# An antibody against a Bacteroidota nucleotidyltransferase domain

How can an antibody grip a surface that is both oily and charged? The site on this nucleotidyltransferase domain-containing protein from Bacteroidota is largely helical, with aromatic rings among lysines and glutamates. A binder must cover the rings without burying charges that have no partner.

Target sequence: MLTKNEIINQLKKEKKFLRENFYVTEIGLFGSFVQENADENSDIDLLVEIVAPLEIYKKTKEDLKCYLEKLFERSIDLANPNSLKPHYKTKILKQAEYA

Starting antibody Fv: VH: EVQLVQSGAEVKKPGASVKVSCKASGYNIRDRFMYWVRQAPGQGLEWIGEIDAKRNYTNFNEKFKSRATLTVDTSTSTAYLELSSLRSEDTAVYYCARGHAFEYWGQGTLVTVSS VL: DIQMTQSPSSLSASVGDRVTITCKASQNINDSLAWFQQKPGKAPKGLIRSATILQSGVPSRFSGSGSGTDFTLTISSLQPEDFATYYCQQYYGFLRTFGQGTKVEIK

Co-folded model of the target and the binder:
Amino acid sequence: MLTKNEIINQLKKEKKFLRENFYVTEIGLFGSFVQENADENSDIDLLVEIVAPLEIYKKTKEDLKCYLEKLFERSIDLANPNSLKPHYKTKILKQAEYA
Amino acid sequence: EVQLVQSGAEVKKPGASVKVSCKASGYNIRDRFMYWVRQAPGQGLEWIGEIDAKRNYTNFNEKFKSRATLTVDTSTSTAYLELSSLRSEDTAVYYCARGHAFEYWGQGTLVTVSS
Amino acid sequence: DIQMTQSPSSLSASVGDRVTITCKASQNINDSLAWFQQKPGKAPKGLIRSATILQSGVPSRFSGSGSGTDFTLTISSLQPEDFATYYCQQYYGFLRTFGQGTKVEIK
Repeated sequence: MLTKNEIINQLKKEKKFLRENFYVTEIGLFGSFVQENADENSDIDLLVEIVAPLEIYKKTKEDLKCYLEKLFERSIDLANPNSLKPHYKTKILKQAEYA
Repeated sequence: EVQLVQSGAEVKKPGASVKVSCKASGYNIRDRFMYWVRQAPGQGLEWIGEIDAKRNYTNFNEKFKSRATLTVDTSTSTAYLELSSLRSEDTAVYYCARGHAFEYWGQGTLVTVSS
Repeated sequence: DIQMTQSPSSLSASVGDRVTITCKASQNINDSLAWFQQKPGKAPKGLIRSATILQSGVPSRFSGSGSGTDFTLTISSLQPEDFATYYCQQYYGFLRTFGQGTKVEIK
């Protein structure tokens, strides 16, 4: 079964590619894989900061999700830490592990 | 268990089109990429392209981009490769594959293009 | 495009020999490399993913090494069923490229 460390290590390897092709400046793991209660059907929950022009931002995020789902062969949920409600943001950032 | 079963051999004339099918079982074809590869007689492997049925996203080797079409019919769990404007150099065994590292392969479909 | 160059193009070996096949990428592909075995008339079979990870059901005499641009497939003690053609494939980023293949023949 896919593990927290395998996901983090793979994201570290991809970091330059993700920056160059999807404008990703920060990427971190949270949710069930960090909490070590994931199963074979669990989504991978990622915190992602994308610095792209507004006119391509939505497409860039969709393309990134597609790429990561191909890479991990598992559903990916992308969250922007700057869009999280303050209380929720604090809880997620405390658990998050950045690549 | 994941299985990929392809359509039978085809003989075509130059200028025609061919449509090769790949029926998937053991998983939901919508949830994973399908890949296509070919191998001319006595030659190596050549990647043609890939499709994600969930998003209707395709990506191709530039060599095939103008002539190849990839589709998926989720109701029959079948992926298709269509190659148009066939030439004799398109004679090959065509494979479908699944998995990011091509863990599963179809049995291959021989397409012969001859005048 | 990322070019993949395999060497040698063919080799002759005896049962029990240690066999080494190399694959060179024209640019850095990290560890995004797979190795395949193909016997005549059959579809290819995956051996190694991520340069070093053995696929399920593959005998432990097969191993992969390398990262970046230089990769090696090793068969530690060649068996009769290992006479086949071997291909590397890079899958870094958006495109995929196979090496030309290496035919391993009986000496």

All structures and outcomes here are model predictions, not experimental results. HC and LC mark the antibody's heavy and light chains, each numbered sequentially; residues without a chain label belong to the target. Each design is built on and compared with the template, the best sequence so far.

## The aromatic patch and the charges around Glu69

The first design has threonine in place of HC Asp31, which makes no steady contact, and leucine in place of LC Phe94, which rests against Phe17, Asn21, Phe22 and Tyr67. It is predicted to bind more weakly. Leucine reaches only Phe17 and Tyr67, while HC Thr31 stays uninvolved and HC Arg32 and HC Arg98 gain salt bridges to Glu73. Reduced coverage of the patch may matter, but the two substitutions cannot be separated.

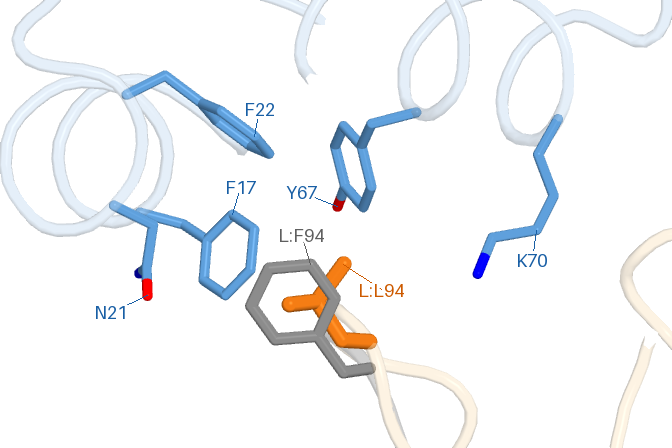
Leucine in place of LC Phe94 near Phe17, Asn21, Phe22 and Tyr67, with the old side chain gray, the new one orange and target residues blue. The close-ups each come from a single predicted structure, whose polar contacts are dashed; only those that persist from model to model count as bonds in the text.

Next comes isoleucine in place of HC Tyr57, which lies against Cys66, with lysine in place of HC Gly99, which grazes Glu73. Predicted binding is far weaker, and the model cannot place the antibody reliably. Either losing the ring or crowding the glycine's position could be responsible.

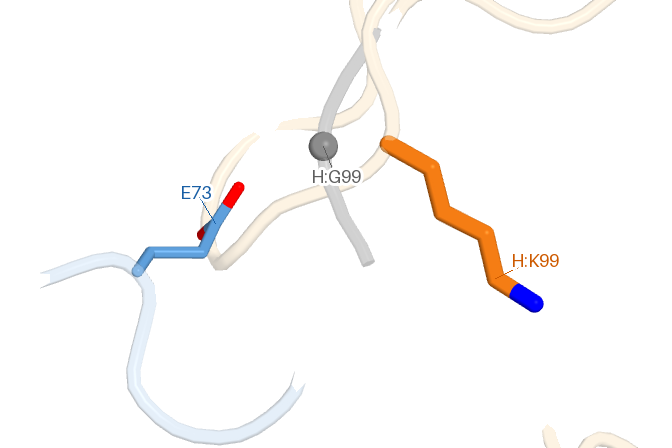
Lysine in place of HC Gly99 near Glu73, overlaid on the template's pose.

Glutamine in place of HC Lys54 alters a residue that forms a salt bridge with Glu69. This design is predicted to bind much more weakly, and no convincing complex emerges. Glutamine is polar but neutral, so the positive charge is probably important here.

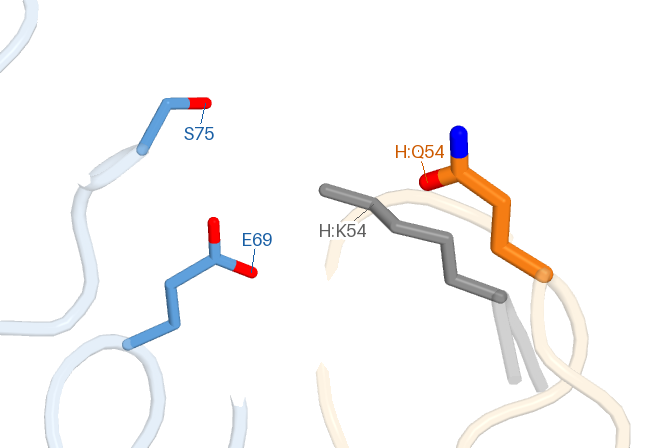
Glutamine in place of HC Lys54 near Glu69 and Ser75, overlaid on the template's pose.

## Lys13, Phe17 and the Glu73 loop

LC Asp31 touches Lys13 and pairs with its charge, while LC Tyr92 leans on Phe17. With arginine in place of LC Asp31 and alanine in place of LC Tyr92, the antibody is predicted to bind far more weakly. Its position becomes uncertain. Both substitutions are plausible causes, since one sets like charges together and the other removes a ring.

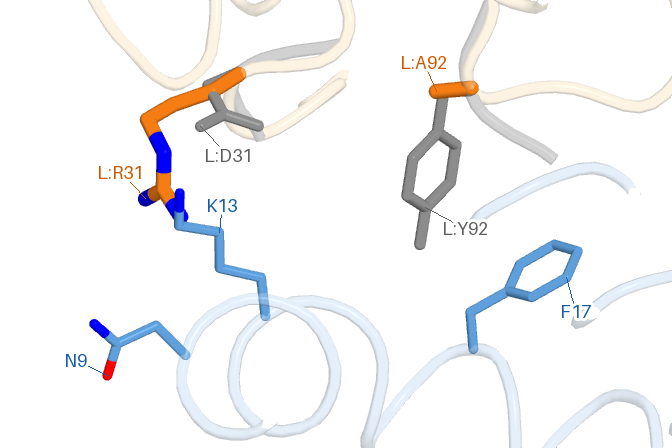
Arginine in place of LC Asp31 and alanine in place of LC Tyr92 near Asn9, Lys13 and Phe17, overlaid on the template's pose.

HC His100 contacts Leu71 and Glu73, hydrogen-bonding to the latter through its own backbone. Tyrosine in place of HC His100 comes with glutamate in place of LC Tyr92, the neighbor of Phe17. Much weaker binding is predicted, without a dependable arrangement of the partners. Extra bulk near Glu73 or a charge against Phe17 might explain it.

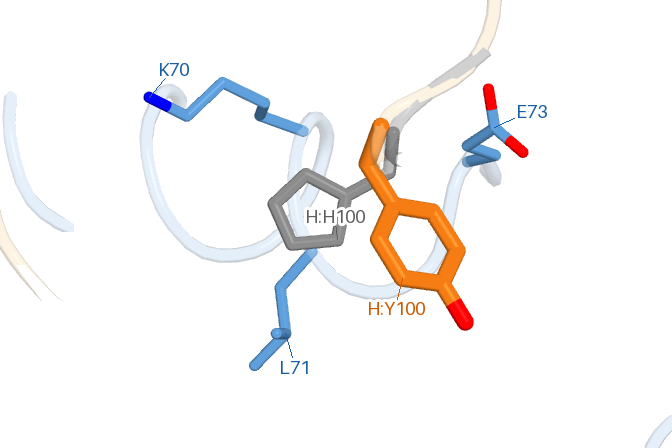
Tyrosine in place of HC His100 near Lys70, Leu71 and Glu73, overlaid on the template's pose.

Asparagine in place of HC Arg98, which only brushes Glu73, is predicted to bind more weakly. The asparagine makes no lasting target contact. Arginine may supply attraction at a distance or support its own loop.

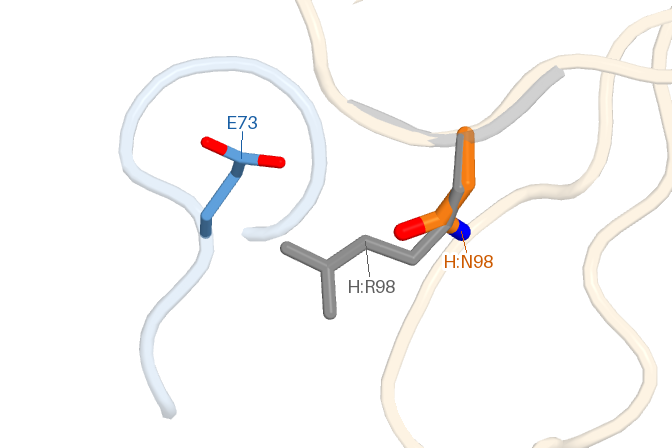
Asparagine in place of HC Arg98, with Glu73.

Another design has isoleucine in place of HC Met34 and glutamate in place of LC Gln55; neither original residue touches the target steadily. The prediction is weaker binding. The replacements also stay clear, and HC Arg32 gains a salt bridge to Glu73, so the contacts do not explain the loss.

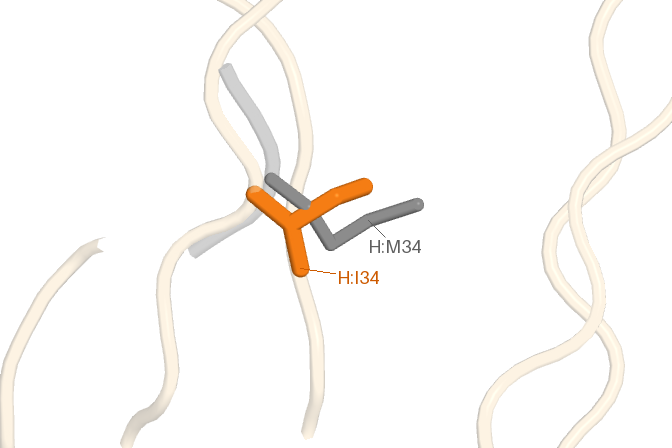
Isoleucine in place of HC Met34, with no target residue close enough to draw.

Valine in place of LC Tyr92 changes that partner of Phe17 on its own. The design is predicted to bind far more weakly. Valine loses steady contact with the target, and HC His100 no longer nestles against Glu73, although HC Arg32 and HC Arg98 form salt bridges there. A short branched side chain apparently cannot stand in for the ring.

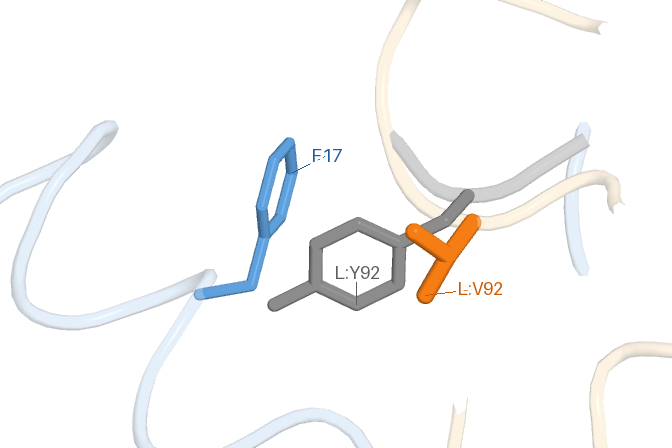
Valine in place of LC Tyr92, with Phe17.

## The helix from Lys65 to Leu71 and its surroundings

HC Phe33 covers Cys66 and Lys70, and LC Asn30 hydrogen-bonds to the backbone of Lys13. Glutamine in place of each gives much weaker predicted binding and no trustworthy complex. The cause could be lost nonpolar surface, a hydrogen bond disturbed by the longer amide, or both.

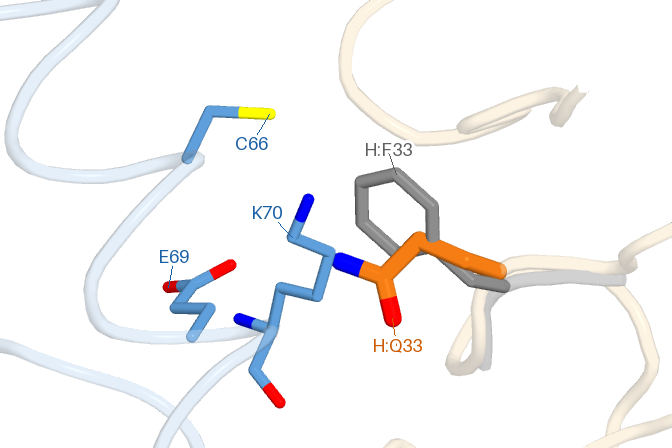
Glutamine in place of HC Phe33 near Cys66, Glu69 and Lys70, overlaid on the template's pose.

Now take asparagine in place of HC His100, beside Leu71 and Glu73, and phenylalanine in place of LC Tyr92, beside Phe17. This design is predicted to bind more tightly and becomes the template. Asparagine gives up Leu71 but keeps the Glu73 contact and backbone hydrogen bond; phenylalanine still meets Phe17. The tyrosine hydroxyl seems dispensable, though neither substitution can claim the gain alone.

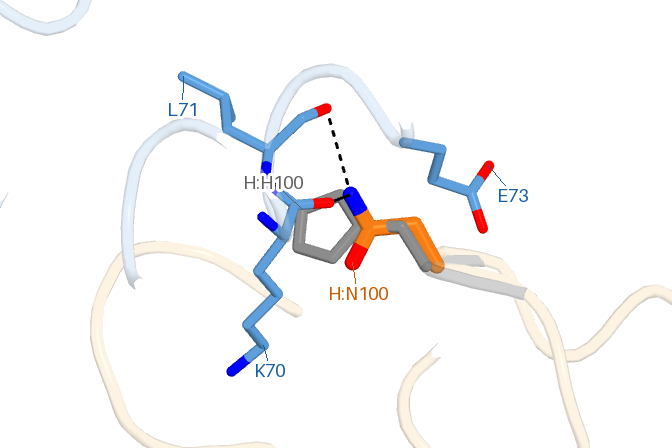
Asparagine in place of HC His100 near Lys70, Leu71 and Glu73.

Tyrosine in place of HC Asp52 changes a residue that scarcely reaches Cys66. The antibody is predicted to bind far more tightly, and this design becomes the template. The ring lies against Cys66 and Glu69, and the tyrosine hydrogen-bonds to Glu69. HC Lys54 also gains a hydrogen bond to Ser75, and HC Arg55 settles against Lys65. Tyrosine probably fills unused space while removing a negative charge near Glu69.

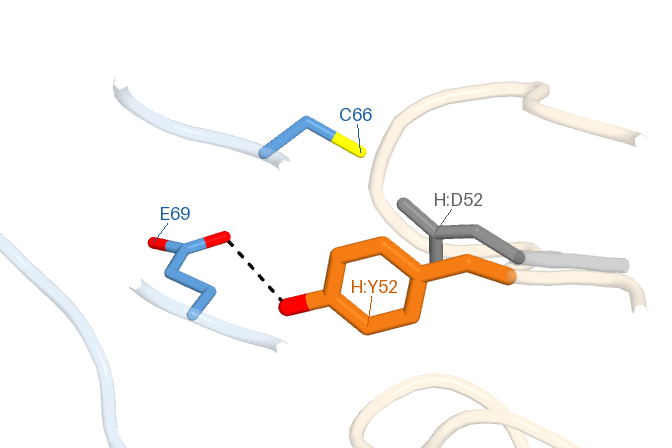
Tyrosine in place of HC Asp52 near Cys66 and Glu69.

HC Arg55 now touches the like-charged Lys65 as well as Cys66, and forms a salt bridge with Glu69. Histidine in place of HC Arg55 is combined with phenylalanine in place of HC Asn100, the partner of Glu73. Together they are predicted to bind more weakly. Histidine keeps the packing but offers Glu69 only a hydrogen bond. Phenylalanine retains the Glu73 contacts and adds Lys70 and Leu71. The lost salt bridge may be costly, but so may the larger ring.

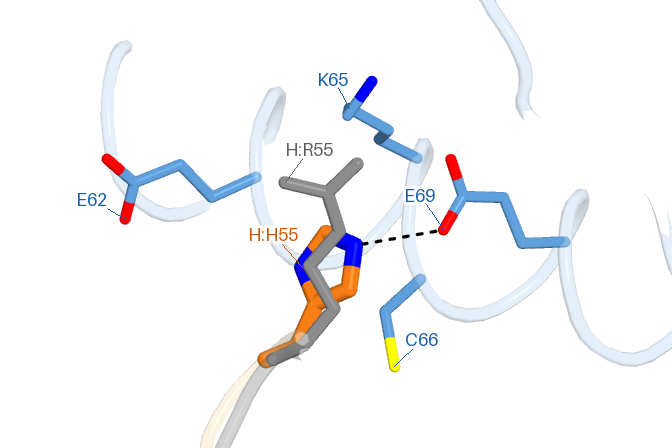
Histidine in place of HC Arg55 near Glu62, Lys65, Cys66 and Glu69.

## The CDR3 loops around Lys70

Tryptophan in place of HC Asn100 enlarges the residue that touches Glu73 and bonds to it through the backbone. Predicted binding weakens sharply. Tryptophan meets Lys70 and Leu71 but loses both Glu73 interactions, while HC Arg98 gains a salt bridge there. Its bulk probably displaces the loop.

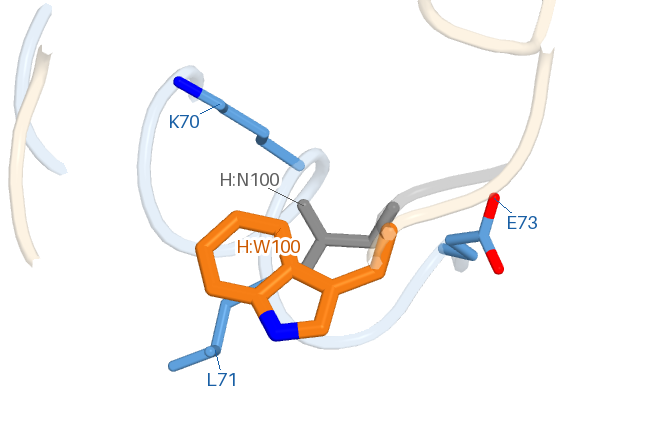
Tryptophan in place of HC Asn100 near Lys70, Leu71 and Glu73.

Histidine in place of HC Asn100, at Glu73, is paired with leucine in place of LC Phe94, which spans Phe17, Asn21, Phe22 and Tyr67. The design is predicted to bind about as tightly, and the template stays. Histidine preserves the Glu73 interactions and adds Lys70 and Leu71. Leucine again keeps only Phe17 and Tyr67, and LC Arg96 no longer sits near the like charge of Lys70. Gains and losses may cancel; evidently leucine can be tolerated in this setting.

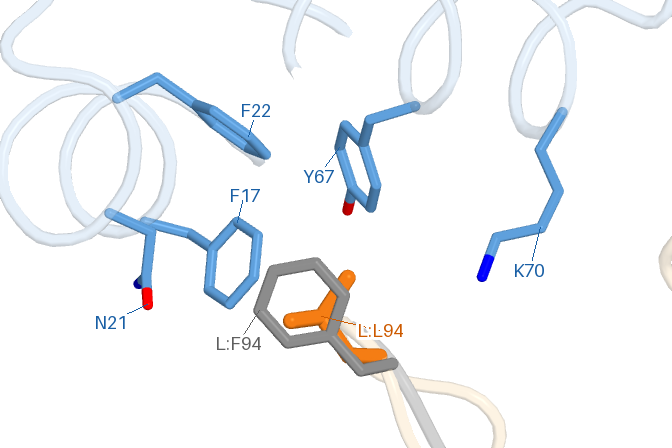
Leucine in place of LC Phe94 near Phe17, Asn21, Phe22, Tyr67 and Lys70.

With alanine in place of HC Gly99, which just skims Glu73, predicted binding is essentially unchanged, so the template is kept. Alanine is equally marginal. HC Asn100 gains hydrogen bonds to the backbones of Lys70 and Leu71, and HC Glu103 no longer lies close to Glu73. A methyl group seems to fit, but the contacts do not explain the lack of benefit.

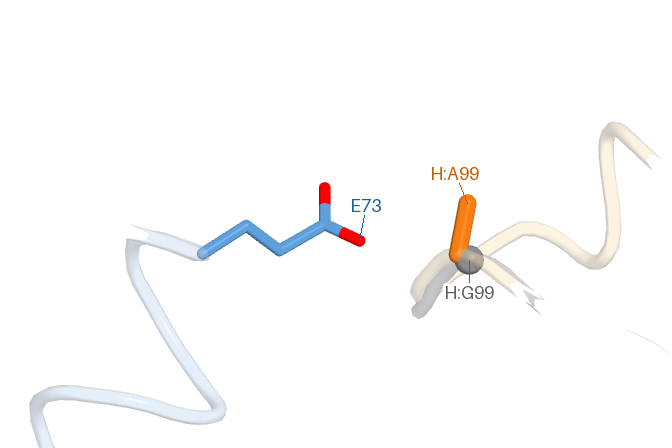
Alanine in place of HC Gly99, with Glu73.

Tryptophan in place of LC Phe94 puts a larger ring where phenylalanine meets Phe17, Asn21, Phe22 and Tyr67. It is predicted to bind about as well and is not carried forward. Tryptophan trades Phe17 and Asn21 for Cys66 and Lys70, and its backbone hydrogen-bonds to Lys70. HC Asn100 again bonds to the backbones of Lys70 and Leu71. The patch appears to accept different hydrophobic shapes.

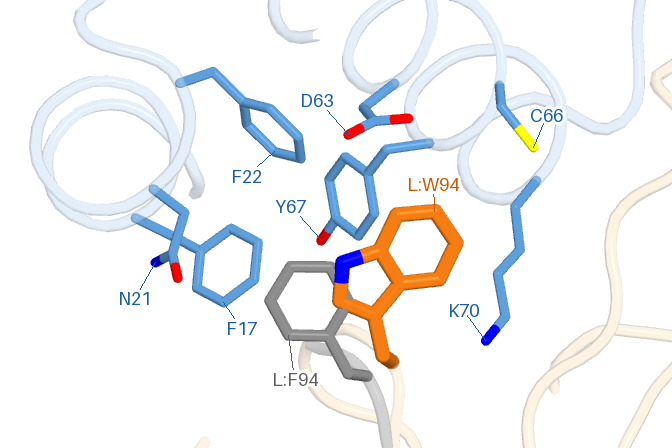
Tryptophan in place of LC Phe94 near Phe17, Phe22, Cys66, Tyr67 and Lys70.

## The whole interface

The best design carries tyrosine in place of HC Asp52, asparagine in place of HC His100 and phenylalanine in place of LC Tyr92. It is predicted to bind far more tightly than the starting antibody, with a confidently modelled interface.

Final sequence: VH: EVQLVQSGAEVKKPGASVKVSCKASGYNIRDRFMYWVRQAPGQGLEWIGEIYAKRNYTNFNEKFKSRATLTVDTSTSTAYLELSSLRSEDTAVYYCARGNAFEYWGQGTLVTVSS VL: DIQMTQSPSSLSASVGDRVTITCKASQNINDSLAWFQQKPGKAPKGLIRSATILQSGVPSRFSGSGSGTDFTLTISSLQPEDFATYYCQQYFGFLRTFGQGTKVEIK

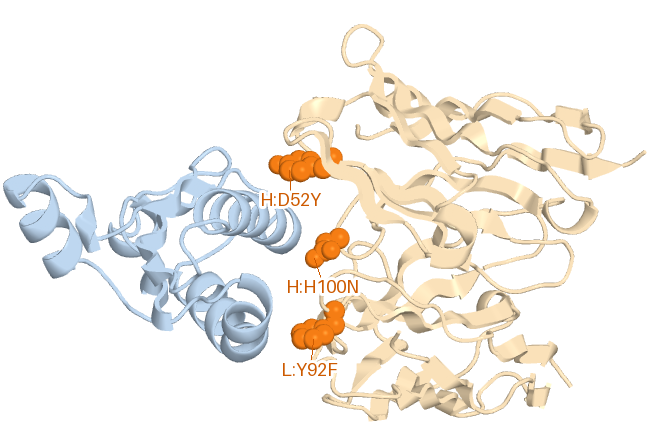
The final complex, with the target pale blue, the antibody pale orange and side chains that differ from the start as orange spheres.

The predictions favor surrounding Glu69 with a tyrosine at HC 52, which also covers Cys66, a positive charge at HC 54 and probably another at HC 55. They favor an aromatic ring at LC 92 against Phe17, while LC 94 accepts several hydrophobic side chains. Near Glu73, they favor arginine at HC 98, glycine or alanine at HC 99, and a modest side chain at HC 100 that preserves the backbone hydrogen bond.

HC Phe33, HC Tyr57, LC Asn30 and LC Asp31 are sensible to keep, although each was changed only alongside another residue; the salt bridge from HC Glu50 to Lys70 is untested. The clearest things to avoid, on these predictions, are neutralizing HC 54, shrinking LC 92 and putting tryptophan at HC 100.